# Nanobody variants against a CaMKII association-domain protein

The starting design is a 125-residue nanobody modelled against a mostly helical patch of its target, a bacterial protein containing a calcium/calmodulin-dependent protein kinase II (CaMKII) association domain. Every structure and binding effect described here is computed, not measured.

Target sequence: MNSTDTAAIEALFDRWNASLQTGDPKAVVKNYAERSILLPTVSNVPRLTAEEKEDYFVHFLTNEPSGVIDMRQITMNGDLAIDSGLYTFTFGKTGQKVKARYSFAYQNIDGEWLIVSHHSSAMPEAE

Starting design: QVQLQESGGGLVQPGGSLRLSCAASGFTSDTFLESWVRQAPGEGREWVSYILSSDGSTYYADSVKGRFTIARDNVKNTLYLLMDSLKSDDTAVYYCARIDFTYKGYGLLAKRKVWGQGTQVTVSS

In silico complex, binder last:
């Protein structure tokens, strides 16, 4: 694994997380490839189109979320990369923290790394 | 104590160009997002473009991509928006906005949003 390549993939989470701070769903959805899927933690409905992803983020962004990576493994092969692990969101509106498991799959499309699959799931064990 | 001051707005004909400037003062954070946000009369705010301090990556709204360019002079702490090929739909008040991030516990959090006073851009034939 090349540390320079890994750093580029790590920066993609920071880009996604920073976009949340705009409060603008369209800015967030720009991180996703046109052909991509979002599987969100708290909705049974997969989000395939830009409009479907925007709809999810309209609601999610009202919580003023900010995320941090707790644990991470990155695997790269050519134009594909997977970043998987655990992250914690702090919701600025309430101070509540929510921990979840994640996978981001990225594809390099015309020189730009974009999310092609994003899966987020709740922690299965009670606290 | 922190301030953002926009300048460079004005009246311009369709197809014309303008350069907006936003001078930042009093900020100490090295991790931030600086942006241009516009608001037409009776409309909500639209994030037009921004730049991240961490890696210099940029965002452009579809409505302005290919026509507008964001740039930052890190020595002068000044953000620019170069607007070309202006259309009547670009008429709006343009605000400079900055989001500072801070480390809090185990996370990076957006902590401060600061807005400038806005500068009017009018595109009219």
């Amino acid at each position: 694994m090349n540390s320079t390549d890994t750093a580029a993939i790590e920066a993609l989470f920071d880009r996604w997380n920073a976009s949340l701070q705009t409060g603008d769903p369209k800015a967030v959805v720009k991180n996703y490839a046109e052909r991509s899927i979002l599987l969100p933690t708290v909705s049974n409905v997969p989000r395939l189109t830009a409009e479907e992803k925007e709809d999810y983020f309209v609601h999610f962004l009202t919580n003023e979320p900010s995320g941090v990576i707790d644990m991470r493994q990155i695997t790269m092969n050519g134009d594909l990369a997977i970043d998987s692990g655990l992250y914690t969101f702090t919701f600025g509106k309430t101070g509540q923290k929510v921990k979840a498991r994640y996978s981001f799959a990225y594809q390099n499309i015309d020189g730009e790394w974009l999310i092609v699959s994003h899966h987020s799931s709740a922690m299965p064990e009670a606290e | 104590q922190v301030q953002l001051q926009e300048s460079g707005g004005g009246l311009v004909q369709p197809g014309g160009s303008l350069r907006l400037s936003c001078a930042a003062s009093g900020f100490t954070s090295d991790t931030f997002l600086e942006s241009w946000v516009r608001q037409a009369p009776g409309e909500g705010r639209e994030w037009v473009s921004y730049i991240l301090s961490s890696d210099g990556s940029t965002y452009y709204a579809d409505s302005v991509k290919g026509r507008f360019t964001i740039a930052r002079d890190n020595v002068k702490n000044t953000l620019y928006l170069l607007m070309d090929s202006l259309k009547s739909d670009d008429t709006a008040v343009y605000y400079c906005a900055r989001i500072d991030f801070t480390y809090k516990g185990y996370g990076l959090l957006a902590k401060r949003k600061v807005w400038g006073q806005g500068t009017q851009v009018t595109v009219s034939s």

Numbering runs sequentially along each chain, without an antibody scheme. In the binder's CDR3 loop, Ile99, Phe101, Ala110 and Lys113 gather around target Gln21. Binder Leu33, Leu52 and Phe101 cover target Ala18, while binder Trp47 and Tyr50 rest on target Thr22. Framework Asp62 forms a salt bridge with target Lys30.

Each variant is built from the best design so far, the incumbent, and compared with it.

## K113S

Q: Lys113 in CDR3 hydrogen-bonds to the backbone of target Gln21. Is the predicted effect of K113S on affinity positive, negative, or null?

A: Strongly negative. No reliable pose emerges, perhaps because serine is too short to reach that backbone.

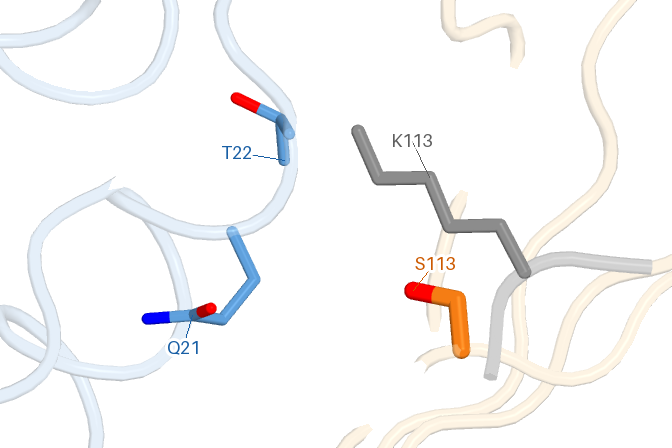
K113S beside target Gln21 and Thr22, with the old side chain gray, the new one orange and target residues blue. Here and below, any dashes link polar atoms that lie close in one sampled model; some don't hold up in repeat predictions, and the text doesn't count them.

## L109N

Q: Leu109 in CDR3 only grazes target Ser66. Is the L109N variant predicted to be the better binder?

A: No, predicted far worse, with its placement uncertain. So slight a contact does not explain the loss; leucine's hydrophobic bulk may support the loop itself.

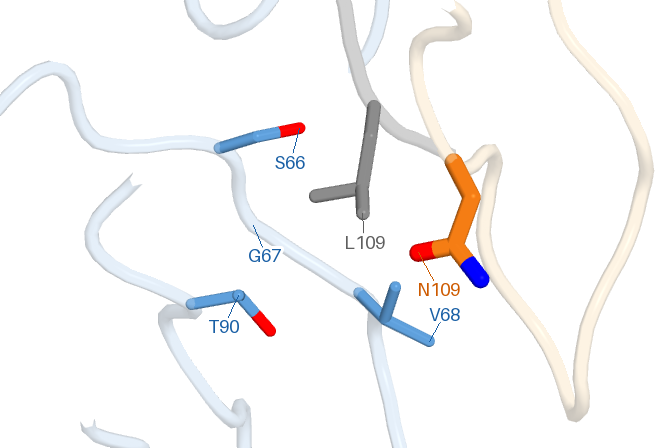
L109N near target Ser66, Gly67, Val68 and Thr90.

## Y106F

Q: Tyr106 in CDR3 has no consistent target contact. Does Y106F bring stronger predicted binding than the incumbent's?

A: No, modelled binding roughly matches, so tyrosine stays. Phe106 lies against target Ile69, but neither that contact nor the missing hydroxyl seems to matter much here.

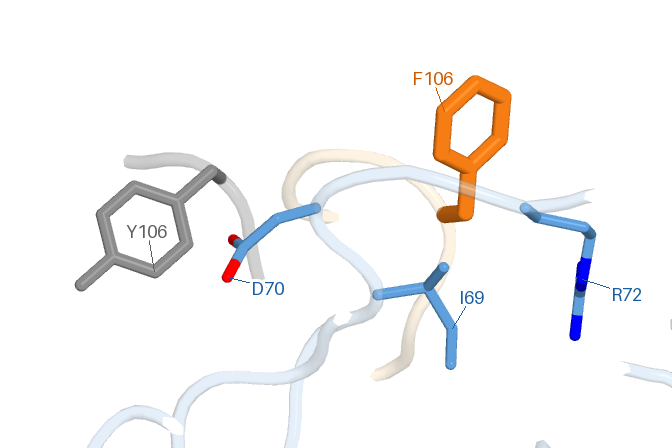
Y106F with target Ile69, Asp70 and Arg72, the old binder laid onto the new pose.

## A110Y

Q: Ala110 in CDR3 sits against target Gln21. Is it true that A110Y would leave predicted binding unaffected?

A: No, it is expected to drop sharply. The complex has no dependable arrangement, suggesting that an aromatic ring cannot fit where a methyl group does.

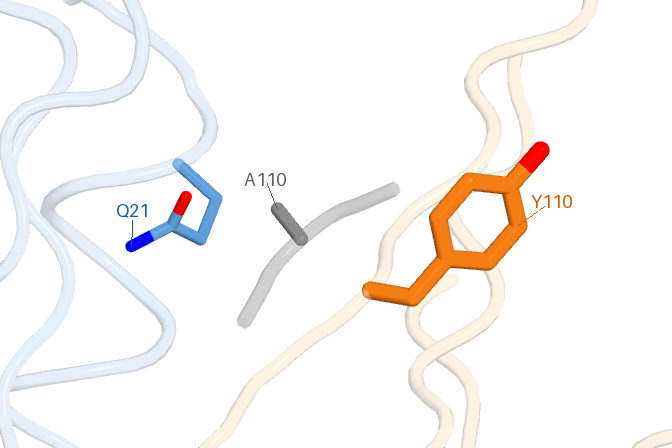
A110Y laid onto the earlier pose, beside target Gln21.

## L109G

Q: Binder Leu109 makes only glancing contact with target Ser66. Would L109G, which removes the side chain, be a step backward?

A: Yes, predicted binding worsens greatly, and the pose is unresolved. Glycine, like asparagine, may deprive CDR3 of hydrophobic support, and it also adds flexibility.

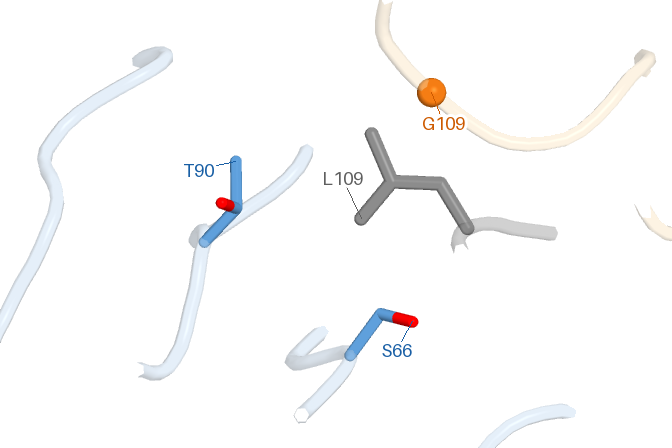
L109G superposed on the earlier pose, with target Ser66 and Thr90.

## L108Q

Q: The backbone of CDR3's Leu108 hydrogen-bonds to target Ser66. Is the computed effect of L108Q on affinity positive, negative, or null?

A: Negative, and the binder cannot be placed reliably. Glutamine has the same backbone groups, so the cost probably lies in losing leucine's shape or nonpolar character.

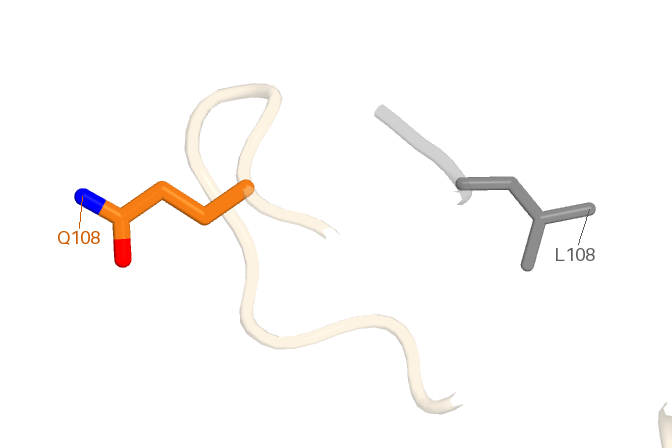
L108Q laid onto the earlier pose, with no target residue close enough to draw.

## K113R

Q: Binder Lys113 reaches the backbone of target Gln21, and arginine keeps its charge. Is K113R predicted to make the better binder?

A: No, predicted far worse, without a convincing pose. Charge alone is apparently insufficient: arginine's broad guanidinium group may not fit where lysine's compact tip does.

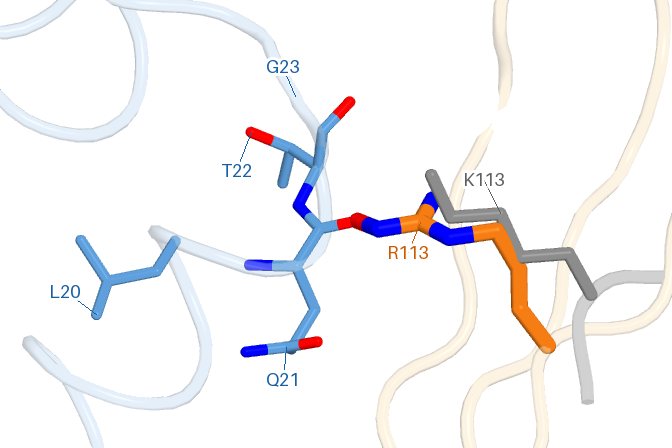
K113R near target Leu20, Gln21, Thr22 and Gly23.

## K113D

Q: Binder Lys113 donates a hydrogen bond to target Gln21's backbone. Does K113D, a charge reversal, strengthen modelled binding?

A: No, modelled binding weakens greatly and the docking becomes uncertain. Aspartate is short and lacks a side-chain donor, so it presumably cannot replace that bond.

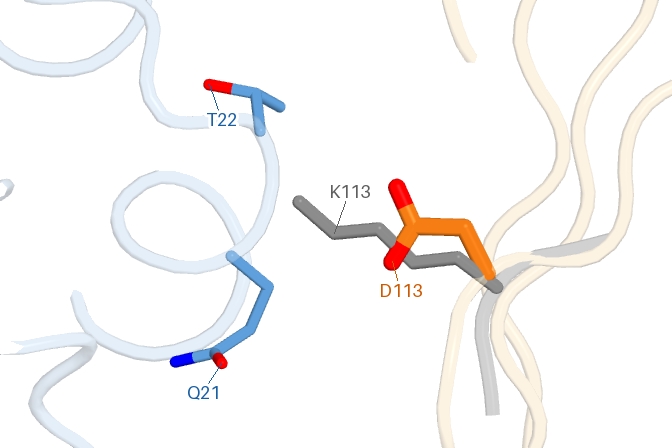
K113D superposed on the earlier pose, with target Gln21 and Thr22.

## I99N

Q: Ile99 in CDR3 presses against target Gln21. Is it true that I99N would leave predicted binding unaffected?

A: No, a steep fall is predicted, with no trustworthy pose. Although target Gln21 has a polar tip, its methylene groups may be better served by isoleucine's nonpolar surface.

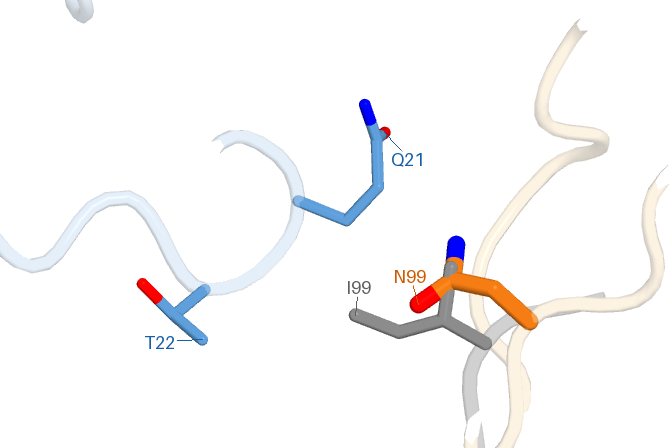
I99N beside target Gln21 and Thr22.

## A110P

Q: Binder Ala110 offers target Gln21 a small nonpolar contact. Would A110P be a step backward?

A: No, it is a large predicted step forward and becomes the incumbent. Pro110 touches both Gln21 on the target's helix and Ser66 on its strand, although binder Leu108 loses its backbone hydrogen bond to Ser66. Proline's ring restricts the backbone, so it may hold CDR3 in a suitable shape while adding compact packing.

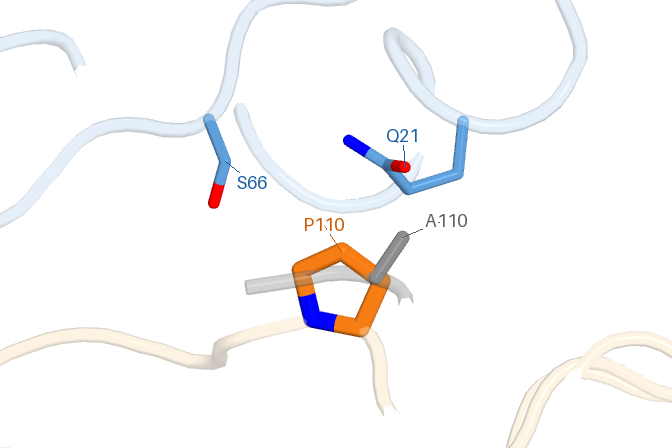
A110P with target Gln21 and Ser66.

## Y106V

Q: In the A110P incumbent, binder Tyr106 rests on target Ile69. Is the predicted effect of Y106V on affinity positive, negative, or null?

A: Essentially null, so tyrosine stays. Val106 also meets target Ile69, and a smaller hydrophobic side chain seems sufficient in this background.

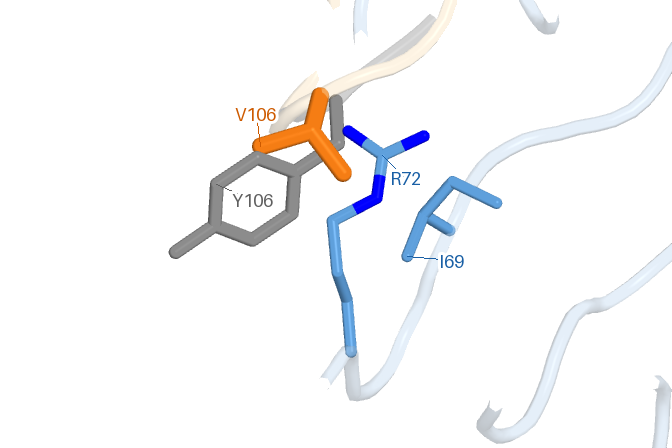
Y106V beside target Ile69 and Arg72.

## L108F

Q: Binder Leu108 now lies against target Asp14, and its backbone hydrogen-bonds to target Asn17. Is the L108F variant predicted to be the better binder?

A: No, predicted worse. Phe108 keeps both interactions, so the contacts do not explain the decline. A flat ring may fit less comfortably than branched leucine.

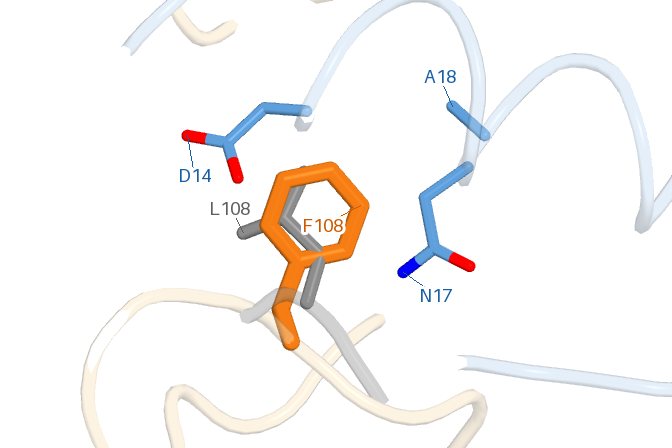
L108F near target Asp14, Asn17 and Ala18.

## P110T

Q: Binder Pro110 spans target Gln21 and Ser66. Does P110T bring stronger computed binding than the incumbent's?

A: No, computed binding is far weaker, and no clear pose remains. Threonine adds a polar branch and removes the ring, probably releasing a useful constraint on the loop.

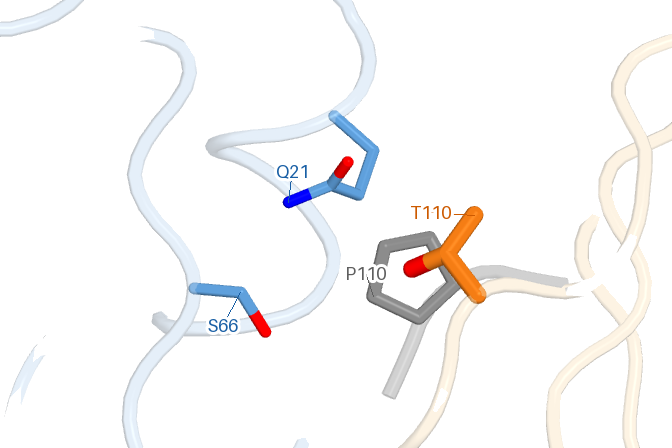
P110T laid onto the earlier pose, with target Gln21 and Ser66.

## L52Y

Q: Leu52 in CDR2 nestles against target Arg15 and Ala18. Is it true that L52Y would leave predicted binding unaffected?

A: No, it is expected to fall substantially, with the binder's position in doubt. Tyrosine's longer, rigid side chain may crowd the helix.

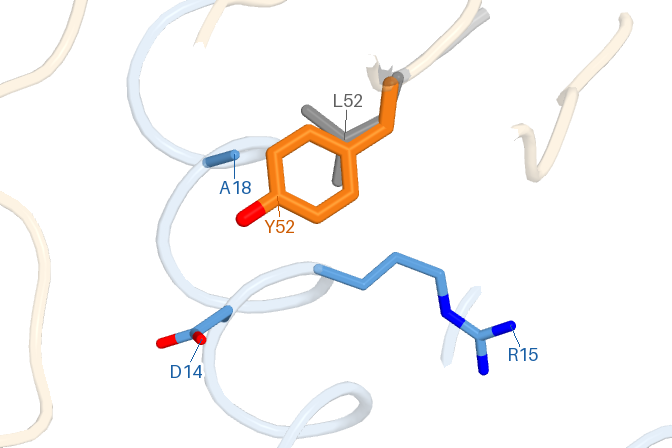
L52Y beside target Asp14, Arg15 and Ala18.

## F101R

Q: Phe101 in CDR3 covers target Ala18 and Gln21. Would F101R be a step backward?

A: Yes, predicted binding worsens markedly, and no reliable complex emerges. The mutation likely sacrifices aromatic packing and puts a charge against an uncharged patch.

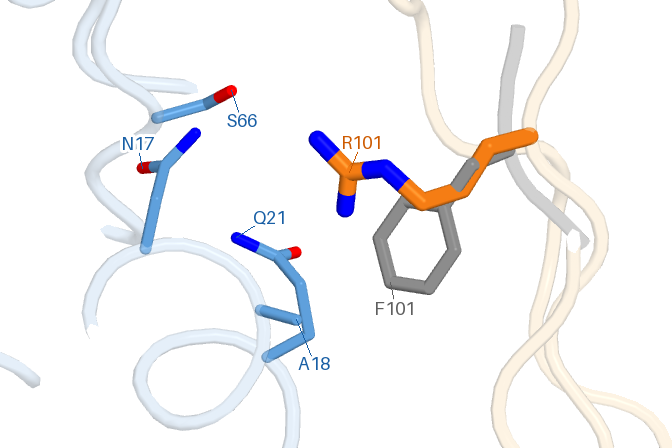
F101R superposed on the earlier pose, with target Asn17, Ala18, Gln21 and Ser66.

## Y103R

Q: Tyr103 in CDR3 just brushes target Asp14. Is the predicted effect of Y103R on affinity positive, negative, or null?

A: Strongly positive, and Y103R joins A110P in the incumbent. Arg103 forms a salt bridge with target Asp14. This charge pairing plausibly outweighs the accompanying loss of binder Leu108's backbone hydrogen bond to target Asn17.

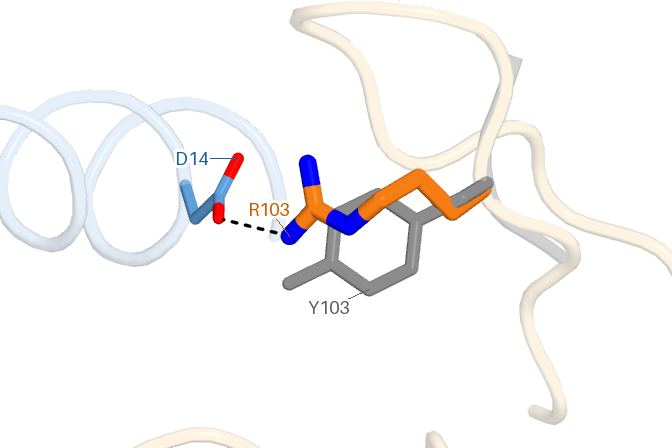
Y103R beside target Asp14.

## Y106V alongside Arg103

Q: Binder Tyr106 now both leans on target Ile69 and shares a backbone-to-backbone hydrogen bond with it. Is Y106V predicted to make the better binder here?

A: No, predicted worse. Val106 retains both contacts, and binder Leu108 regains its bond to target Asn17, so the contacts offer no clear cause. A mutation that is neutral in one background can be costly in another.

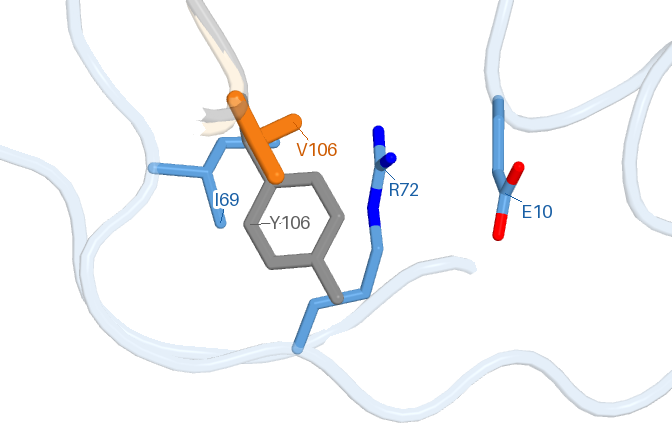
Y106V with target Glu10, Ile69 and Arg72.

## P110G

Q: Binder Pro110 still contacts target Gln21 and Ser66. Does P110G bring stronger predicted binding than the incumbent's?

A: No, predicted binding weakens greatly, leaving the pose uncertain. Glycine probably gives up both proline's packing surface and its backbone restraint.

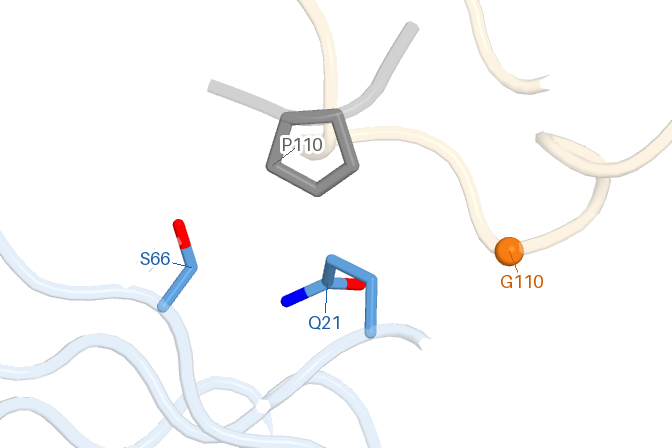
P110G laid onto the earlier pose, beside target Gln21 and Ser66.

## What this target wants from a binder

The best design carries A110P and Y103R. It has a confidently modelled interface and is predicted to bind far better than the starting design.

Final design: QVQLQESGGGLVQPGGSLRLSCAASGFTSDTFLESWVRQAPGEGREWVSYILSSDGSTYYADSVKGRFTIARDNVKNTLYLLMDSLKSDDTAVYYCARIDFTRKGYGLLPKRKVWGQGTQVTVSS

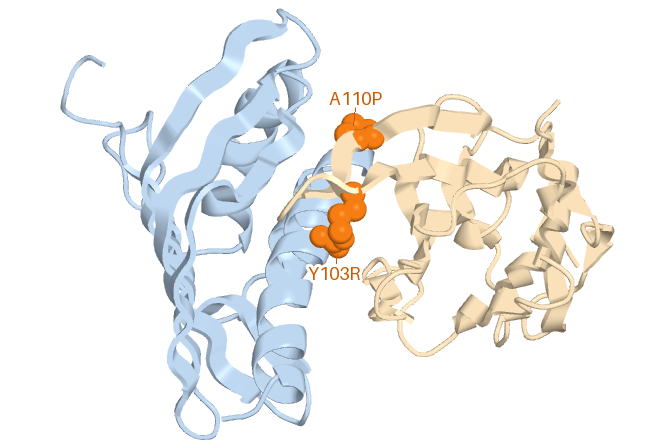
The whole final complex, with the target pale blue, the binder pale orange and the side chains changed by A110P and Y103R as orange spheres.

The predictions favor a CDR3 that fits closely around target Gln21, with nonpolar Ile99, aromatic Phe101, a compact, rigid proline at 110, and lysine specifically at 113. They also favor arginine at binder position 103, opposite target Asp14. Leucine is preferred over the alternatives tried at binder positions 52, 108 and 109, even though Leu109 scarcely meets the target in the starting design. Binder position 106, against target Ile69, is more tolerant, but tyrosine outranks valine once Arg103 is present.

Binder Leu33, Trp47, Tyr50, Tyr59 and Asp62 complete the modelled interface, and framework Lys65 sits near the like charge of target Lys30. No variant tests these positions, so their preferences remain open.

The predictions argue against aromatic bulk at binder positions 52, 108 and 110, polar or charged replacements at 99, 101 and 108 through 110, and glycine at 109 or 110. Even a conservative change, such as arginine for binder Lys113, can carry a large predicted cost.